The target was a bacterial DUF503 domain-containing protein, with this sequence: MNVGVLILILQIPGCSSLKEKRGRLKPLLSRLQKEFKLSAAEVDDHDIWGRTVVACALVSNNAQHTQSALQKVANWVEREWRDMQLEDAQIEII

The starting minibinder had this sequence: MSLERMIRMIIQMRRVARKILNALERAGLFRDEDESEEERERRRRDISKFLKDVVAKAAELMLQ

All structures and outcomes here were computed rather than measured, so every effect on binding is a prediction.

The first design carried V54H and L61Y, and its predicted binding was far weaker than that of the starting binder, which remained the incumbent. Binder V54 had rested on target A57, and binder L61 against target M1, V59, S60 and N61. The variant could not be placed reliably, perhaps because histidine was too bulky and polar for the valine's site.

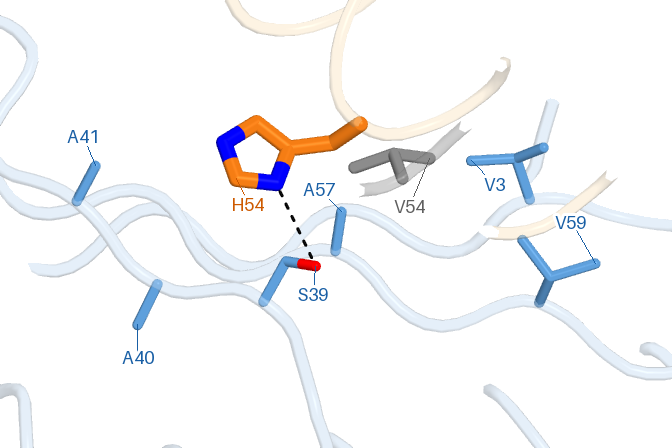
V54H near target S39, A57 and V59, with the old side chain in gray, the new one in orange and target residues in blue. Throughout, dashed lines are the polar contacts of just the one model drawn; some don't hold up in repeat predictions, and the text doesn't count them.

Combining F50L with K57W was predicted to diminish binding severely. The binder's F50 ring had covered target S39 to A41 and A55 to A57, while its K57 had hydrogen-bonded to the backbone of target L38. No dependable binding mode emerged. Those small target side chains probably leave a flat surface that a ring covers better than leucine does.

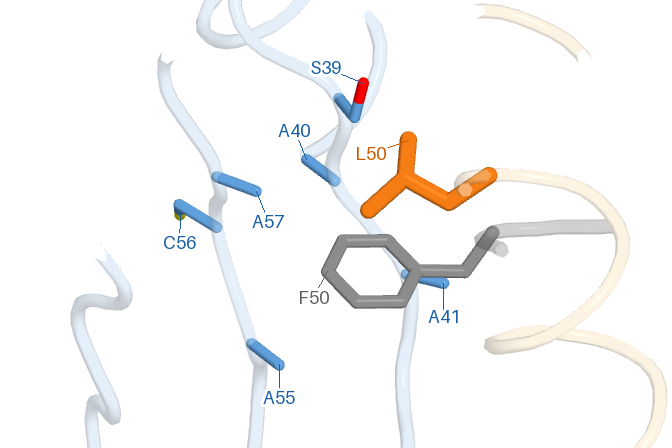
F50L laid onto the earlier design's pose, beside target S39 to A41 and A55 to A57.

With R43D and V54K, the binder was much less likely to bind, by the model. Its R43 had lain along target V43, D44 and H46, and its V54 on target A57. The new complex was too uncertain to interpret, but an acid facing target D44 and a charge in the valine's nonpolar site were both plausible liabilities.

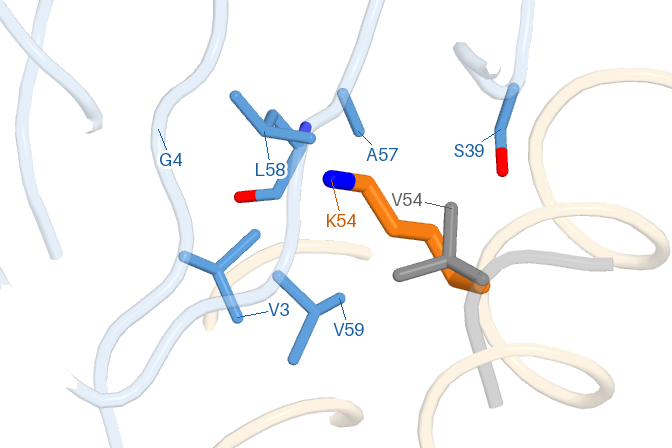
V54K superimposed on the earlier design's pose, near target V3, S39, A57 and V59.

R42L and L61N were predicted to be tolerated, with too little change to displace the incumbent. Binder L42 still touched target H46 and no longer held a positive charge near target R22. Binder N61 kept target M1 and V59 but lost target S60 and N61, and binder E39 slipped off target H46. Reduced repulsion may have offset the poorer packing.

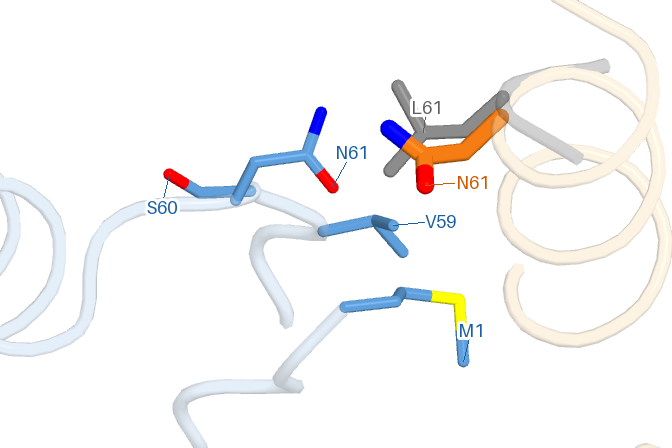
L61N beside target M1, V59, S60 and N61.

Predicted binding was weaker when E39R accompanied L61Y. Binder E39 had leaned on target H46 and D47, whereas the arginine only grazed the latter. The tyrosine stayed against target M1, V59 and S60 and added hydrogen bonds to target N61. Since the ring seemed to fit, the lost packing at binder position 39 was the likelier cost.

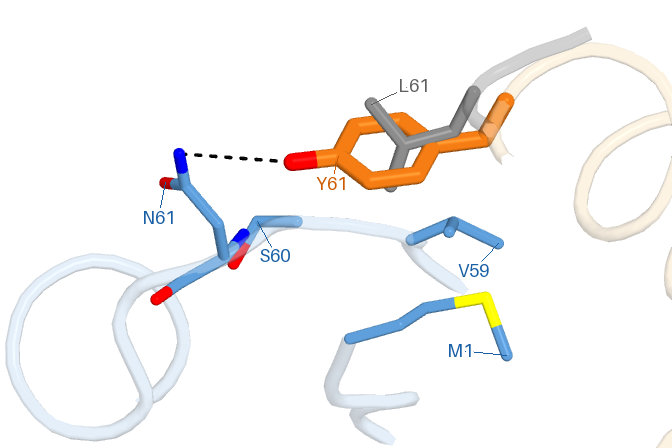
L61Y with target M1, V59, S60 and N61.

The design with R43T and I47W had far weaker predicted binding. Binder T43 hydrogen-bonded to target H46 but lacked the arginine's reach to target V43 and D44. Binder W47 kept the isoleucine's contact with target V43 and bonded to its backbone. Elsewhere, binder E39 lost target H46 and binder V54 lost target A57, suggesting that the second helix sat less snugly.

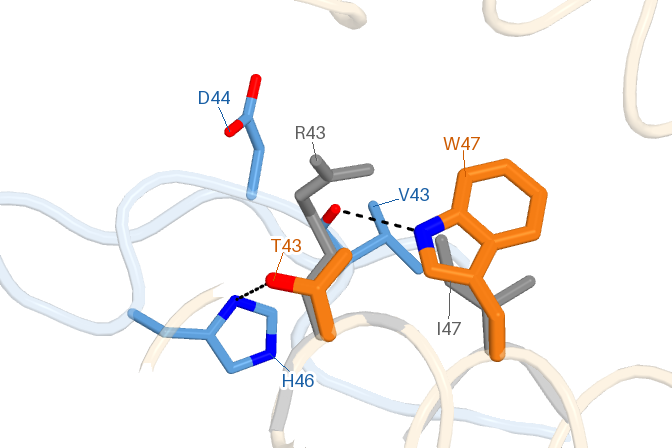
R43T and I47W beside target V43, D44 and H46.

Together, R26M and K57Q were predicted to be very damaging. Binder R26 had formed a salt bridge with target E92, and methionine found no lasting partner. Binder Q57 exchanged the lysine's bond to target L38 for bonds to target S39 and the backbone of target A57 and V59. Those extra bonds apparently could not replace what the two basic residues supplied.

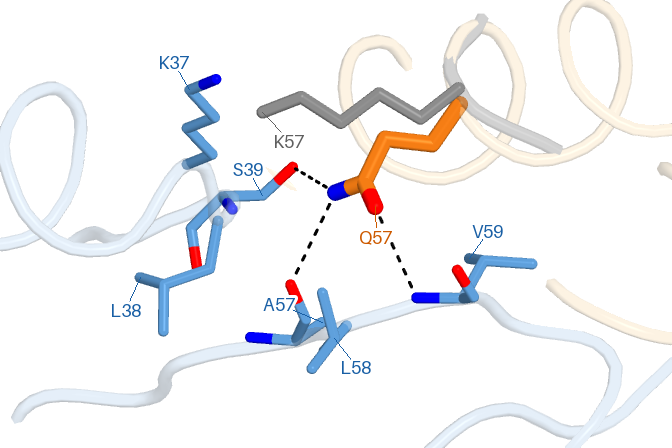
K57Q among target L38, S39, A57 and V59.

L24Y with K57I made binding much less likely, by the model. Binder L24 had touched target V43, and binder K57 had bonded to the backbone of target L38, which an isoleucine side chain cannot do. The variant had no trustworthy placement, so its contacts could not show which substitution mattered.

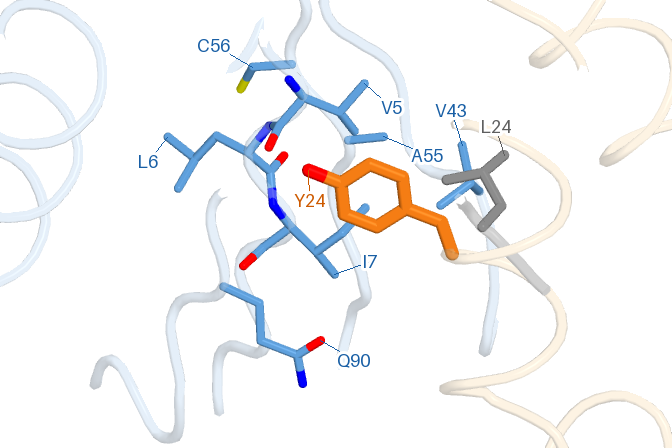
L24Y laid onto the earlier design's pose, near target V5, I7, V43 and A55.

S36N and A58I left predicted binding essentially unchanged, and the incumbent stood. Binder S36 had only brushed target D47, so little was lost when asparagine made no stable contact. Binder I58 met target M1 and V59, as alanine had. Changes elsewhere may have cancelled out: binder R43 gained a salt bridge to target D44, for instance, while binder V54 left target A57.

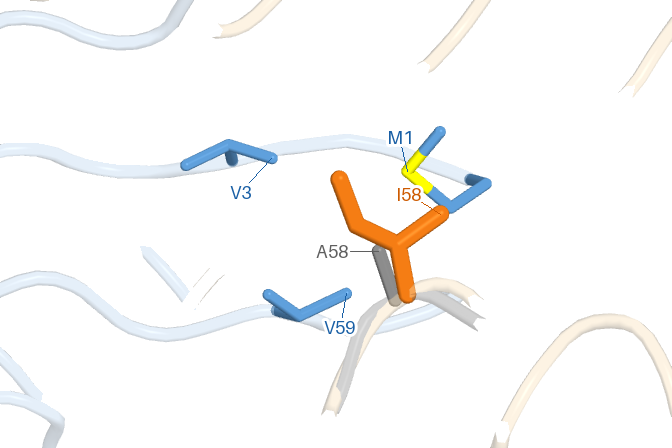
A58I next to target M1, V3 and V59.

Pairing D46N with K57A was predicted to diminish binding greatly. Binder N46 preserved the hydrogen bond to target H46 and removed a negative charge near target E42, which looked harmless. However, binder A57 could not reach the backbone of target L38, and binder E39 lost target H46 and D47. These losses seemingly outweighed a new salt bridge from binder R42 to target D47.

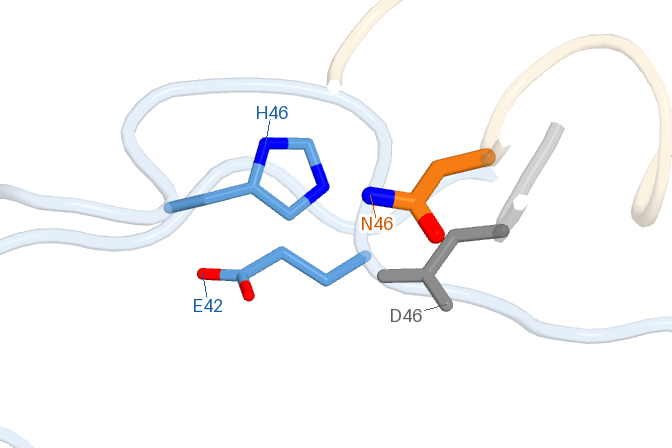
D46N with target E42 and H46.

For F30Y with R42Y, predicted binding was far weaker. The backbone of binder F30 had hydrogen-bonded to target D44, but tyrosine at that loop position made no persistent contact. Binder Y42 remained against target H46, while binder E39 lost it. The tolerated R42L design had shown that same loss, so the released loop was the better suspect.

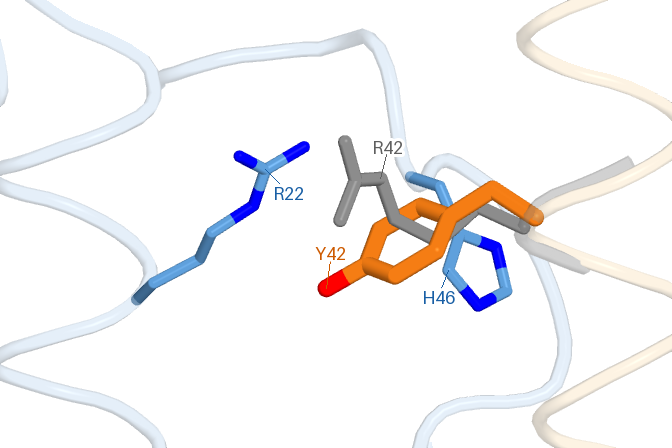
R42Y with target R22 and H46.

A23I and E39Q were predicted to boost binding, and this design became the incumbent. Binder A23 had scarcely reached target E92, whereas isoleucine packed against it and against the hydrophobic target residues V5 and I7. Binder Q39 retained target H46 and D47 and added a hydrogen bond to target R22, while the backbone of binder S36 bonded to target D47. Better nonpolar filling and one less acid beside target D47 could both have helped.

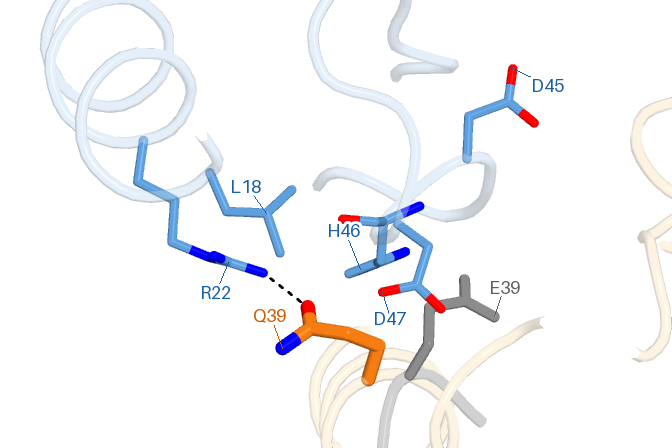
E39Q among target L18, R22, H46 and D47.

Adding L24F and L61F made predicted binding stronger again, giving a new incumbent with all four substitutions. Where leucine had touched target V43, binder F24 also reached target I7 and A55, probably covering the hydrophobic strands more fully. Binder F61 kept the leucine's partners, target M1, V59, S60 and N61. Target D44 also gained a salt bridge from binder R43, along with packing and a restored backbone hydrogen bond from binder F30. Neither new ring was tested alone.

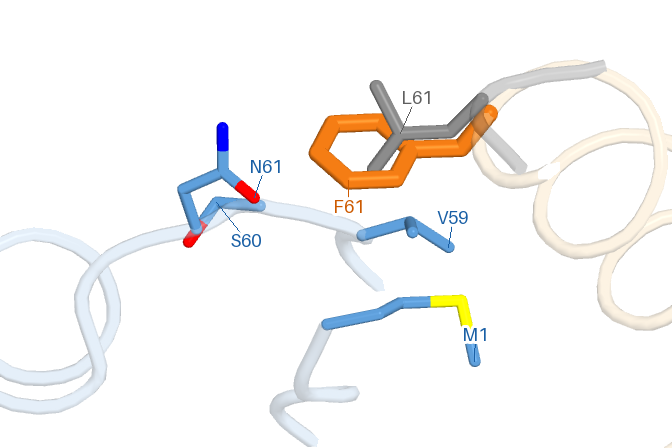
L61F beside target M1, V59, S60 and N61.

Against this incumbent, R43K with D53S was predicted to be damaging. Binder K43 preserved the salt bridge to target D44 but lost target V43. Binder S53 still hydrogen-bonded to target S39, without the aspartate's packing, and binder K57 lost the bond it had by then formed to that serine. Keeping the charge at one site and a hydrogen bond at the other was apparently insufficient.

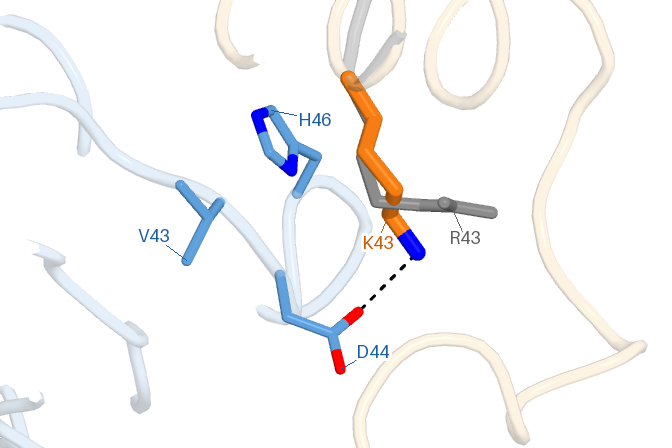
R43K with target V43, D44 and H46.

R43K was also paired with V54T, and predicted binding was weaker than the incumbent's. This time the lysine kept all the arginine's partners, and binder T54 stayed on target A57 while bonding to target S39. Those contacts did not explain the decline, although binder F30 lost its hold on target D44. Both lysine designs lost that loop packing, hinting that arginine helped support it.

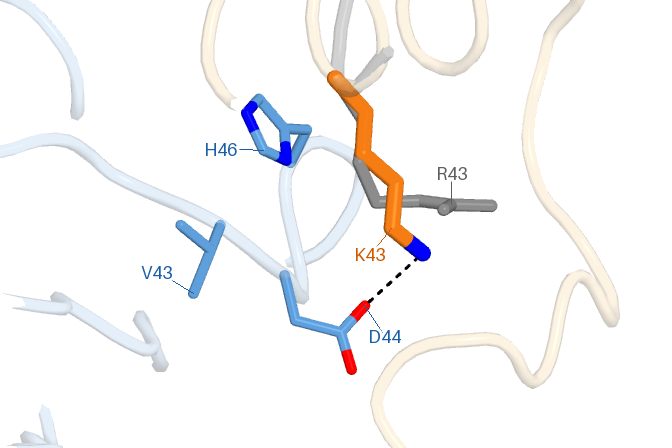
R43K alongside target V43, D44 and H46.

By the model, a design with D34S and F50Q was far less likely to bind. Binder D34 had only skimmed target D47, and serine held no contact. Binder Q50 left the phenylalanine's patch and hydrogen-bonded to target H46 and the backbone of target V43, with the binder docked differently. The ring had probably been important in setting its orientation.

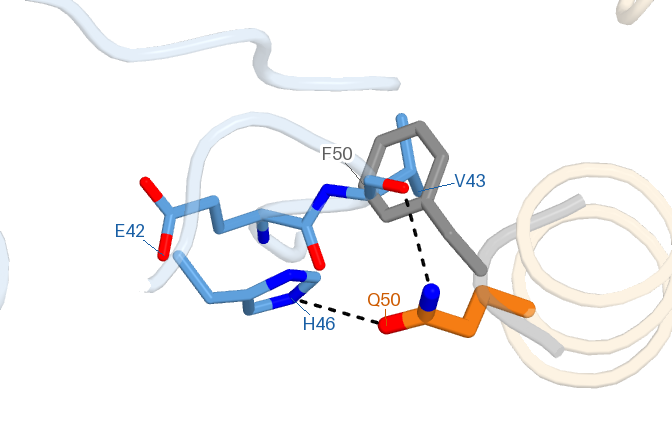
F50Q near target E42, V43 and H46, with the old binder laid onto the new pose.

F30A and V54A were predicted to diminish binding sharply. Binder A30 hardly reached target D44, and binder A54 lost target A57, though its backbone bonded to target S39. Also gone were binder R43's salt bridge to target D44 and binder K57's bond to target S39. Trimming the two hydrophobic side chains seemed to loosen the polar contacts around them.

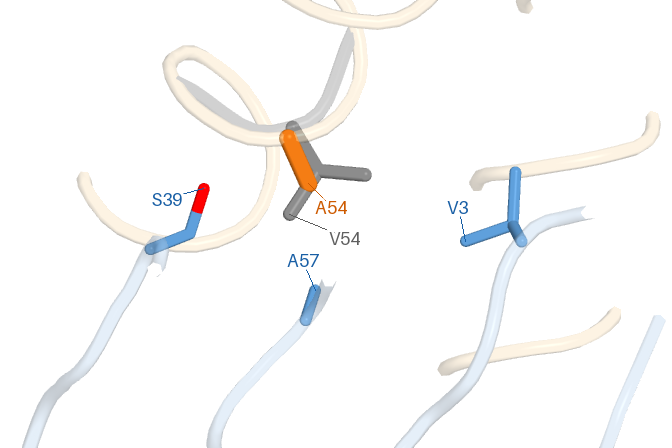
V54A near target V3, S39 and A57.

V16Y and M62W were predicted to be tolerated but brought no clear gain, and were not kept. Binder V16 had made only glancing contact with target V3 and I94; tyrosine packed against both and against target M1, whose backbone it also hydrogen-bonded. Binder W62 largely lost the methionine's contact with target M1, so the two changes may have balanced.

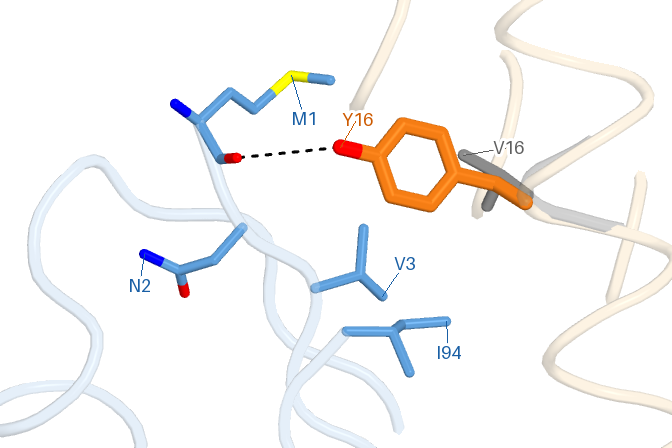
V16Y among target M1, V3 and I94.

Predicted binding was far weaker with V16F and F50W. Binder F16 packed much as the tolerated tyrosine had. Binder W50 retained the phenylalanine's patch, added target V5 and V43, and bonded to the backbone of target S39 and A55. However, binder I23 lost target V5, and binder L29 and F30 lost contacts with target D44. The larger ring may have gained its contacts by displacing other parts of the binder.

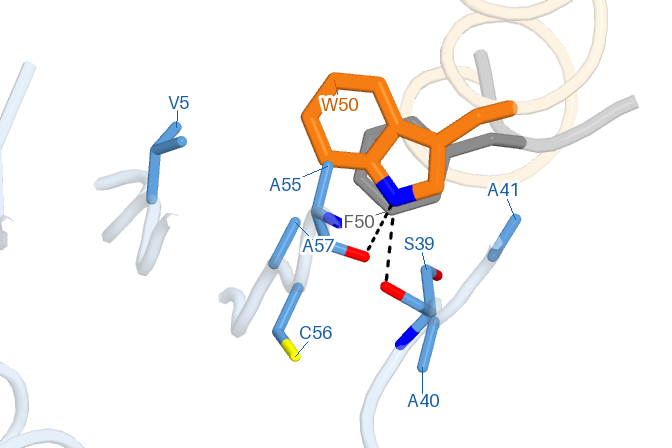
F50W beside target V5, S39 to A41 and A55 to A57.

The best design overall carried A23I, L24F, E39Q and L61F. Its predicted binding was far stronger than the starting binder's, and its interface was modelled with confidence.

Its sequence was: MSLERMIRMIIQMRRVARKILNIFERAGLFRDEDESEEQRERRRRDISKFLKDVVAKAAEFMLQ

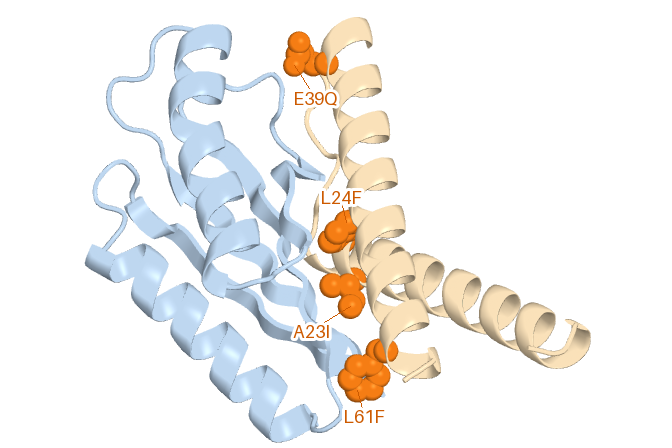
The whole final complex, with the target in pale blue, the binder in pale orange and side chains that differ from the start as orange spheres.

For this target, the predictions favored a binder that covers the exposed strands with hydrophobic side chains of the appropriate size. Binder F50 lay over target S39 to A41 and A55 to A57, with binder V54 on target A57 and binder I47 on target V43. Binder I23 and F24 extended the cover to target V5 and I7, and binder F61 sat by target M1 and V59. Binder positions 16, 58 and 62 appeared more forgiving.

Around that core, the predictions favored specific polar partners: binder R26 for target E92, binder R43 and the F30 backbone for target D44, neutral binder Q39 for target R22, H46 and D47, and binder D53 and K57 for target S39. They disfavored every design that replaced binder R43, F50, V54 or K57, although the paired substitutions left individual blame uncertain. The changes to avoid appeared to be resizing the central ring, making the core polar and loosening the loop from target D44, even when the new side chain offered extra hydrogen bonds.